# Fitting a two-helix minibinder to a dehydrogenase domain

This site asks a binder to cover oily side chains and exposed backbone while accommodating the charges scattered around them. The target is a 3-hydroxyacyl-CoA dehydrogenase C-terminal domain-containing protein from Tateyamaria, and the binder has 63 residues. Nothing here has been made or assayed; all structures and binding effects are computed.

Target sequence: MNAPIAPVQQLFWRACETMLMDHTNPWELDEALVAWGYGLGPCEAQDLVGLDVIMRNWCGDQPSPILARMVAEGRLGKKVSWGFYRYPGGGGTVIDPLIEDLILEEAWFAKRPRVPLEGAALVTRLHELVADDLRSEQQAAVALLHFPVGRWPDAL

Starting binder: MAKITKKQRRLLEIGLKIAQEDLKELKEYLENEAKDDPEDREATEFLIKQTKNEIIKAEKALF

Computed backbone of the complex, before any changes:
């Protein structure tokens, strides 16, 4: 199973990992982005694609501790009925509080201070992380397409 | 329609070309590898829908 993953997805998912380590949980992040205009939250999207697929295609020096631990625990996404969320009966998402324990533990191991953010602040911070991570005009071009129309960040 | 800068117009044109190429690759993957594997089909169809939406957004902003 090797669905092609556009490089811009990896930039957004890398930023999402940082957001989870530093600021939030999967359902608050997903809710904030959908409320702002995204079609699907980034954690649910990762569950749909598969955490093992994402790890195999990871484009940094090392995968995030959250991603690596999810894969090691078998949280591979909707295809195995749990990832960031649970999917009982193959249906819709159900919040899984145990994923927050995993995230908090990994942040503790990494000695990362957590600063909670909510709502629109989550969106702003994620967009800052993506913008800071752009390295080419091609990356900027595809990142621009991922933002809801008319809501382009000042960095672009 | 929203006003776009000259830089944004250039980026949208580049992005549209890339998204069209990505969509072609995804459609080929769906037909050739994913269509009969429910897990892979669902993931590939999500990526196709997202890419189509990106193309629509770029076209609306440019034309």
């Amino acid at each position: 199973m090797n669905a092609p993953i556009a490089p811009v997805q990896q930039l957004f998912w890398r930023a999402c990992e940082t957001m989870l380590m530093d600021h939030t949980n999967p359902w608050e992040l997903d809710e904030a982005l959908v409320a702002w205009g995204y079609g699907l939250g980034p954690c649910e999207a990762q569950d749909l694609v598969g955490l093992d697929v994402i790890m195999r295609n990871w484009c940094g020096d090392q995968p995030s501790p959250i991603l690596a631990r999810m894969v090691a625990e078998g949280r591979l996404g909707k295809k195995v009925s749990w990832g960031f969320y649970r999917y009982p009966g193959g249906g819709g998402t159900v919040i899984d509080p145990l994923i927050e324990d995993l995230i908090l533990e990994e942040a503790w191991f990494a000695k990362r201070p957590r600063v909670p953010l909510e709502g629109a602040a989550l969106v702003t911070r994620l967009h800052e992380l993506v913008a800071d991570d752009l390295r080419s005009e091609q990356q900027a071009a595809v990142a621009l397409l991922h933002f809801p129309v008319g809501r382009w960040p000042d960095a672009l | 329609m929203a006003k776009i800068t000259k830089k944004q117009r250039r980026l949208l044109e580049i992005g549209l070309k890339i998204a069209q190429e990505d969509l072609k690759e995804l459609k080929e993957y769906l037909e050739n590898e994913a269509k009969d594997d429910p897990e892979d089909r669902e993931a590939t169809e999500f990526l196709i829908k997202q890419t189509k939406n990106e193309i629509i957004k770029a076209e609306k902003a440019l034309f």

Initially, the binder's first helix runs from the target's C-terminal region to its N-terminal tail, while the second lies across target Leu48, Val49 and Leu145. Each mutant is built from the current lead, the best design so far, and compared with it.

## Aromatic and aliphatic contacts on both helices

Tyr29 to Glu, together with Phe46 to Leu, is expected to hurt binding. Binder Tyr29 hydrogen-bonds to the backbone of target Asn2 and Ala3, and binder Phe46 rests against target Leu40, Ala45 and Leu48. The mutant has no reliable docked structure. Losing aromatic surface is a plausible cause, though either edit could be responsible.

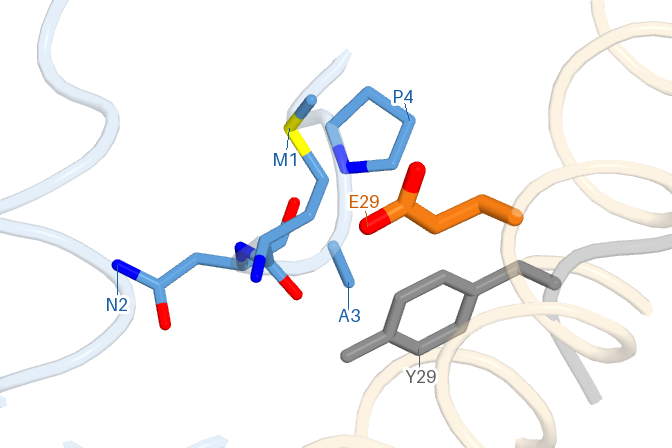
Tyr29 to Glu, with the old side chain gray, the new one orange, and target Met1, Asn2, Ala3 and Pro4 blue. The close-ups each come from a single predicted structure, whose polar contacts are dashed; the text goes by what most predictions agree on, which may be fewer bonds.

Ile18 to Leu with Ala61 to Ile leaves predicted affinity about the same. Binder Leu18 keeps target Val142 but loses Gln138, while Ile61 reaches target Val149, where alanine only grazed Trp152. These small changes may offset each other, and neither edit is kept.

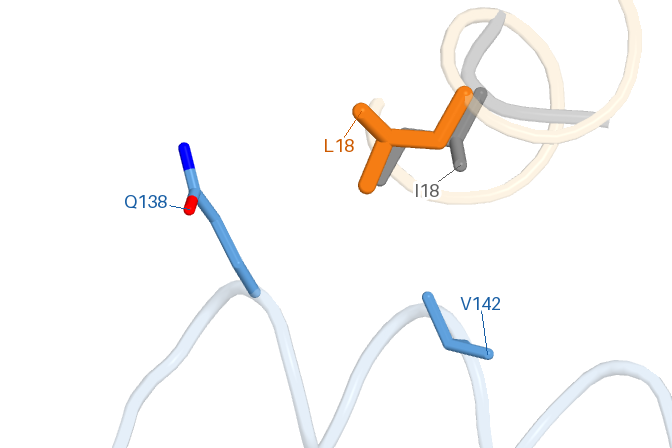
Ile18 to Leu beside target Gln138 and Val142.

## Around the target's N-terminal tail and Lys79

Glu39 to Asp is predicted to bind more tightly. Near the start of the second helix, the shorter acid retains contact with target Lys79 and adds target Met1, although binder Leu11 loses target Glu137. Since the charge is unchanged, length probably matters here. Asp39 enters the current lead.

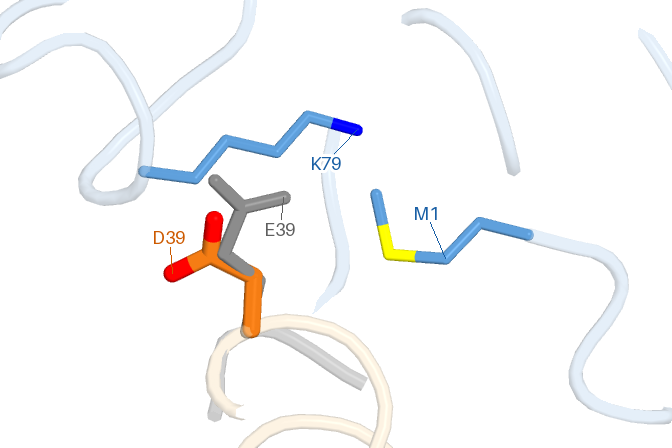
Glu39 to Asp near target Met1 and Lys79.

The mutant combining Arg10 to His and Asp22 to Leu ranks about level with the current lead. Histidine gives up the salt bridge to target Glu137. Leucine settles against target Pro4 and Ala6, where aspartate hardly reached Ala6. A nonpolar gain may balance an electrostatic loss, and both edits are set aside.

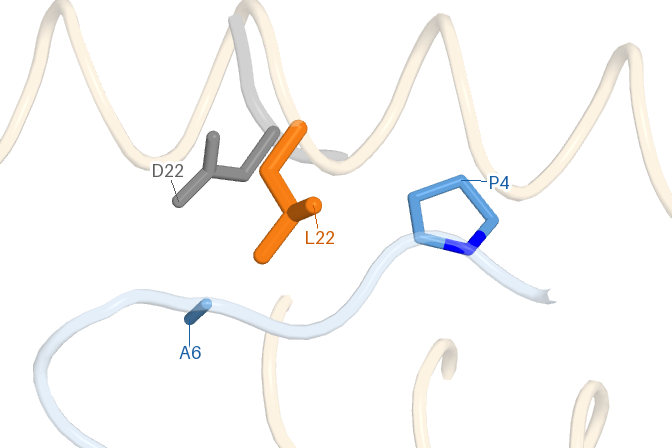
Asp22 to Leu next to target Pro4 and Ala6.

## Along the second helix

Ala58 to Arg is computed to be unfavorable. Binder Ala58 just brushes target Leu145, and the arginine mutant cannot be placed with confidence. A long, charged side chain may fit poorly against this nonpolar patch, so alanine stays.

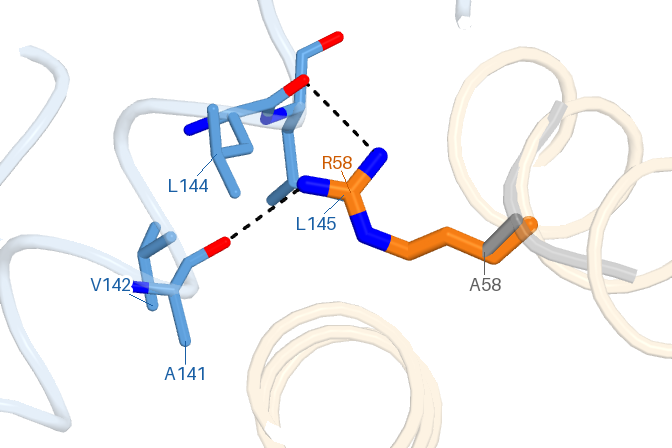
Ala58 to Arg near target Ala141, Val142, Leu144 and Leu145.

Predicted affinity is lower for Asp40 to Ile paired with Ala43 to Leu. In the current lead, binder Asp40 touches target Met1 and binder Ala43 touches target Val49. The mutant's placement is uncertain, so its contacts offer no explanation, though added bulk could crowd the interface. Neither edit survives.

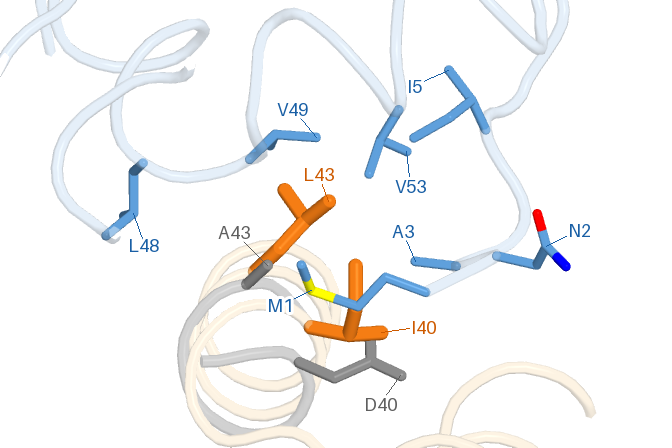
Ala43 to Leu and Asp40 to Ile, overlaid on the earlier design's pose, with target Met1, Ile5, Leu48, Val49 and Val53.

Ala43 to Glu with Leu47 to Phe ranks far lower and is dropped. Both original side chains lie against target Val49, and no dependable binding mode emerges after the change. Burying a carboxylate beside valine would be costly, but this pair alone cannot separate that from the effect of the ring.

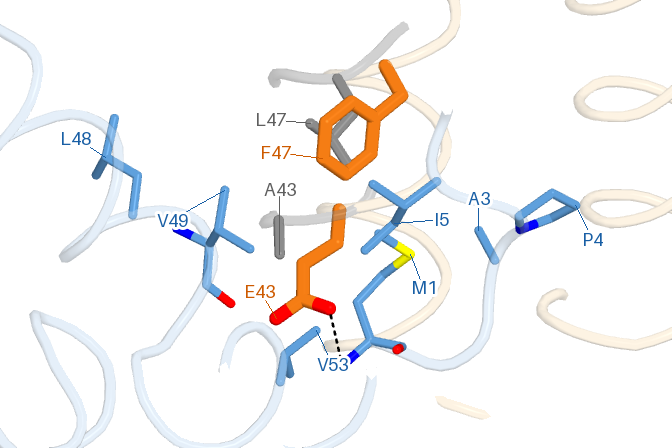
Ala43 to Glu and Leu47 to Phe among target Pro4, Ile5, Leu48, Val49 and Val53.

Asp22 to Arg with Leu47 to Phe is expected to help. Binder Phe47 keeps the leucine's contact with target Val49 and extends to Pro4, Ile5 and Trp13, a nonpolar cluster suited to a broad ring. Binder Arg22 hydrogen-bonds to the backbone of target Pro4 and leans on Ala6. Meanwhile, binder Ala43 loses target Val49, and binder Asp39 comes close to the like-charged target Asp52.

Both edits are carried forward and share the credit. Because Phe47 is accommodated here, Glu43 becomes the likelier problem in the preceding mutant.

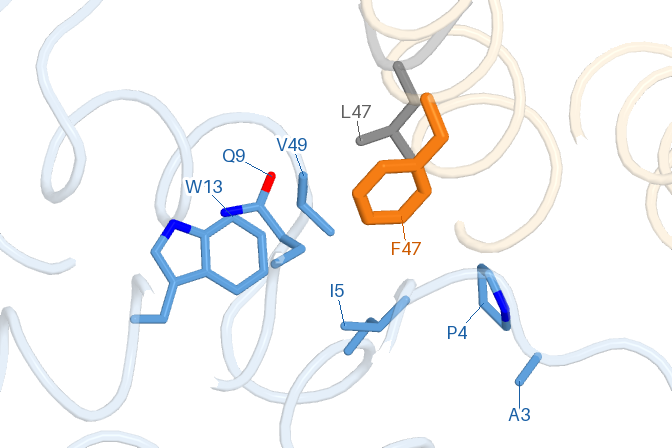
Leu47 to Phe surrounded by target Pro4, Ile5, Gln9, Trp13 and Val49.

Asp40 to Glu is computed to be roughly neutral. Aspartate scarcely meets target Arg56, whereas the longer glutamate forms a salt bridge with it and a hydrogen bond to target Asn57. Binder Tyr29 loses its packing against target Asn2. The new polar contacts may only repay the cost of shedding water, and Asp40 remains.

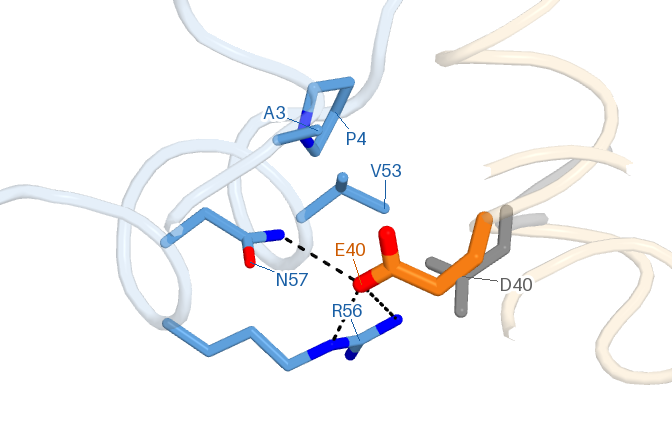
Asp40 to Glu near target Val53, Arg56 and Asn57.

## Nonpolar surfaces at both ends of the target chain

With Leu12 to Trp and Phe47 to Val, the binder is predicted to bind far more weakly. Binder Trp12 retains target Leu144 and Trp152 and adds Leu145. Val47, however, reaches only target Pro4, abandoning Ile5, Trp13 and Val49. Binder Arg22 also loses its backbone hydrogen bond, and binder Tyr29 and Phe46 each shed some packing. The vacated space at position 47 is the more obvious suspect, though tryptophan may contribute. Both edits are discarded.

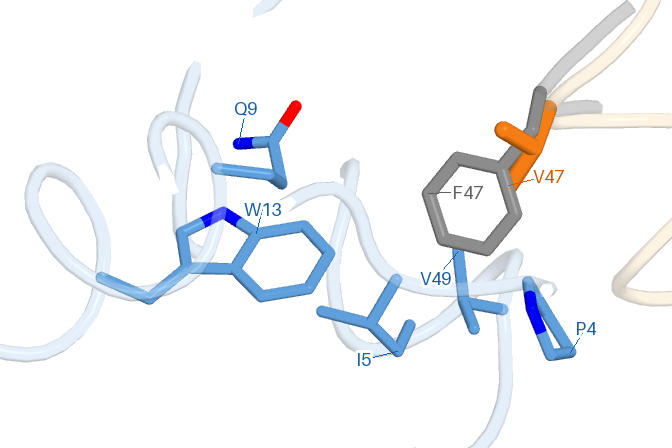
Phe47 to Val with target Pro4, Ile5, Gln9, Trp13 and Val49.

Ile14 to Met plus Arg22 to Leu makes little difference to predicted affinity. Methionine covers the same target Glu137, Gln138 and Ala141 as isoleucine. Leucine trades the hydrogen bond to target Pro4 for nonpolar contact there, and binder Ala43 gains target Val53. The current lead is unchanged, but arginine appears replaceable, suggesting that Phe47 supplied much of their joint gain.

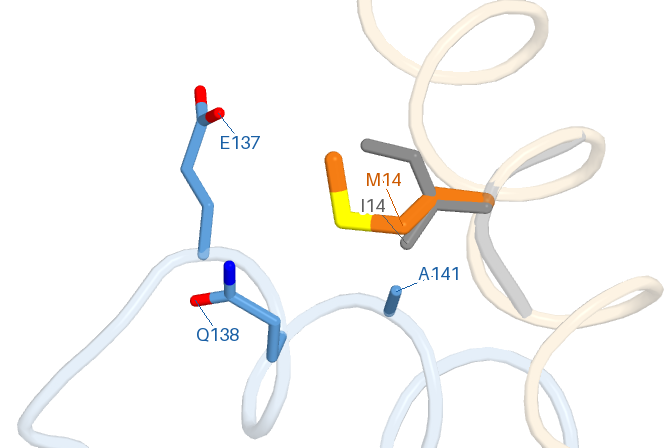
Ile14 to Met against target Glu137, Gln138 and Ala141.

## The Lys79 edge and the Leu145 patch

Asp39 to Glu, restoring the original residue, is computed to be strongly unfavorable. In the current lead, aspartate forms a salt bridge with target Lys79 despite the nearby target Asp52. Glutamate touches that lysine without the bridge, and binder Phe47 loses target Trp13. The extra methylene may disturb how the whole helix sits, so Asp39 stays.

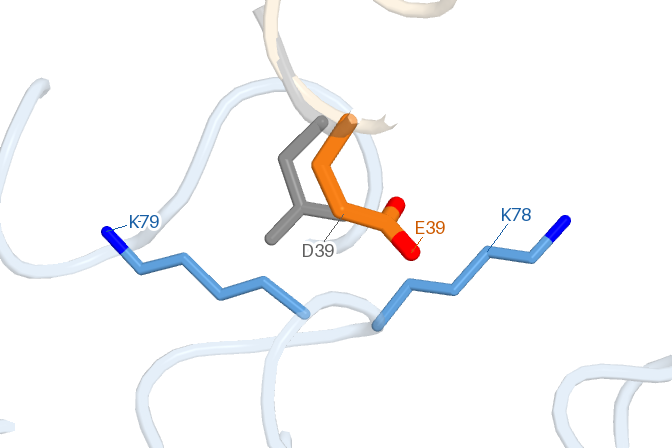
Asp39 to Glu near target Lys78 and Lys79, with the old binder overlaid on the new pose.

Predicted affinity is higher for Ala2 to Val combined with Glu54 to Met. In the binder's opening loop, Val2 meets target Val149, where alanine had no lasting contact. Binder Met54 covers target Leu145 and His146, while glutamate in the current lead reaches only Leu145. Binder Ile14 loses target Gln138. Both edits add nonpolar surface against largely nonpolar partners, so either could explain the gain, and both join the current lead.

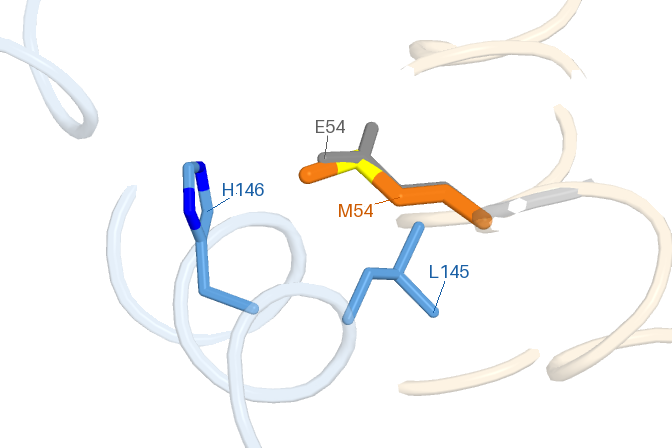
Glu54 to Met beside target Leu145 and His146.

## The polar rim near Arg56 and Lys79

Lys35 to Asn with Asp40 to Glu ranks about the same. Neither residue at binder loop position 35 holds a steady target contact. Glu40 again bridges to target Arg56 and hydrogen-bonds to Asn57, replacing aspartate's glancing contacts with target Met1, Asn2 and Arg56. Neither edit is retained.

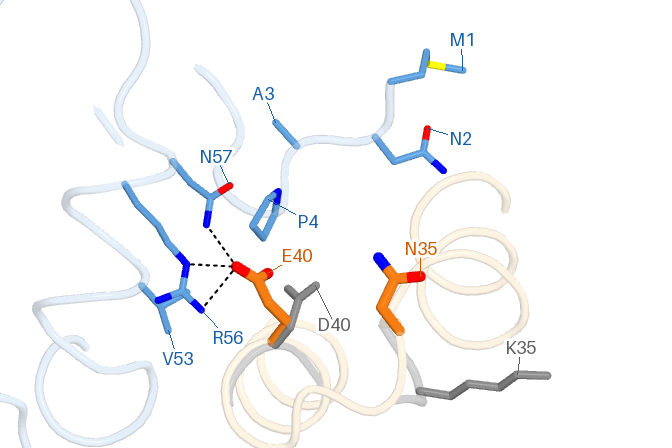
Asp40 to Glu and Lys35 to Asn, shown with target Met1, Asn2, Arg56 and Asn57.

Asp39 to Ser is expected neither to help nor to hurt appreciably. Serine replaces the salt bridge to target Lys79 with a hydrogen bond and removes the repulsion from target Asp52. Taken with the glutamate results, this suggests that a short polar side chain matters more than a negative charge. The current lead keeps Asp39.

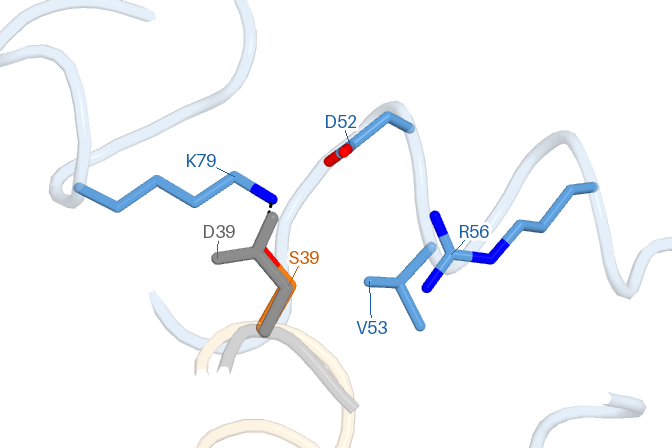
Asp39 to Ser among target Asp52, Val53, Arg56 and Lys79.

Asp40 to Glu with Ala61 to Ile is predicted to bind about as tightly as the current lead. Glu40 once more engages target Arg56 and Asn57. Binder Ile61 lies against target Val149 and Trp152, where alanine only skimmed Val149. These extra contacts bring no clear computed benefit, and the edits are not adopted.

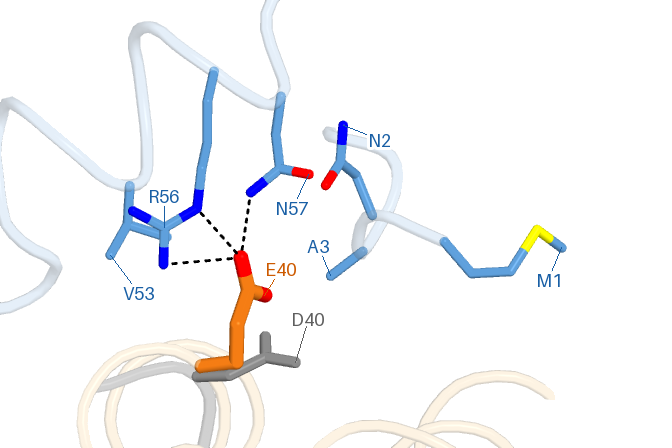
Asp40 to Glu with target Met1, Asn2, Val53, Arg56 and Asn57.

## What this target wants from a binder

The best design carries Ala2 to Val, Asp22 to Arg, Glu39 to Asp, Leu47 to Phe and Glu54 to Met. It ranks far higher than the starting binder, and its interface is predicted with confidence.

Final binder: MVKITKKQRRLLEIGLKIAQERLKELKEYLENEAKDDPDDREATEFFIKQTKNMIIKAEKALF

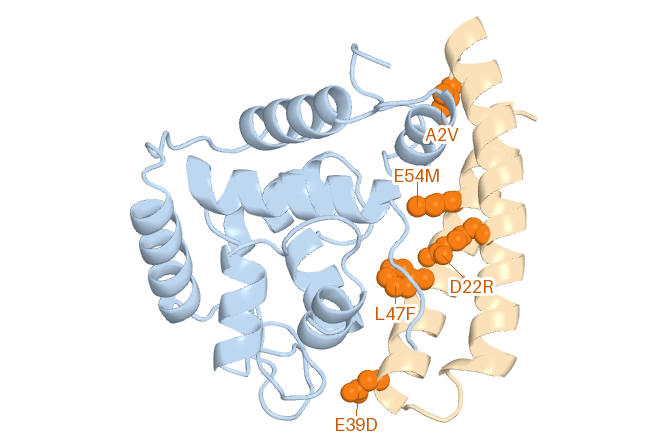
The final complex, with the target pale blue, the binder pale orange and side chains that differ from the start as orange spheres.

The predictions favor a broad nonpolar interface. Binder Phe47 meets target Trp13 and Val49, beside binder Phe46 over target Leu40, Ala45, Leu48 and Val49. Binder Tyr29 holds the backbone of the target's tail. Toward the target's C-terminus, aliphatic side chains at binder positions 11, 12, 14 and 18 cover the helix around Ala141. Binder Met54 lies against target Leu145 and His146, and binder Val2 against target Val149. Evidence for these positions comes from modelled contacts and paired edits.

The clearest single-position preference is for a short polar residue, Asp or Ser, at binder position 39 facing target Lys79. Position 22 appears to accept Arg or Leu, while an added salt bridge at 40 or extra bulk at 61 brings no evident gain.

The predictions disfavor Glu at 39 and Arg at 58. Less certainly, because the edits came in pairs, they argue against enlarging or charging Ala43, shrinking Phe47, or giving up the rings at both 29 and 46.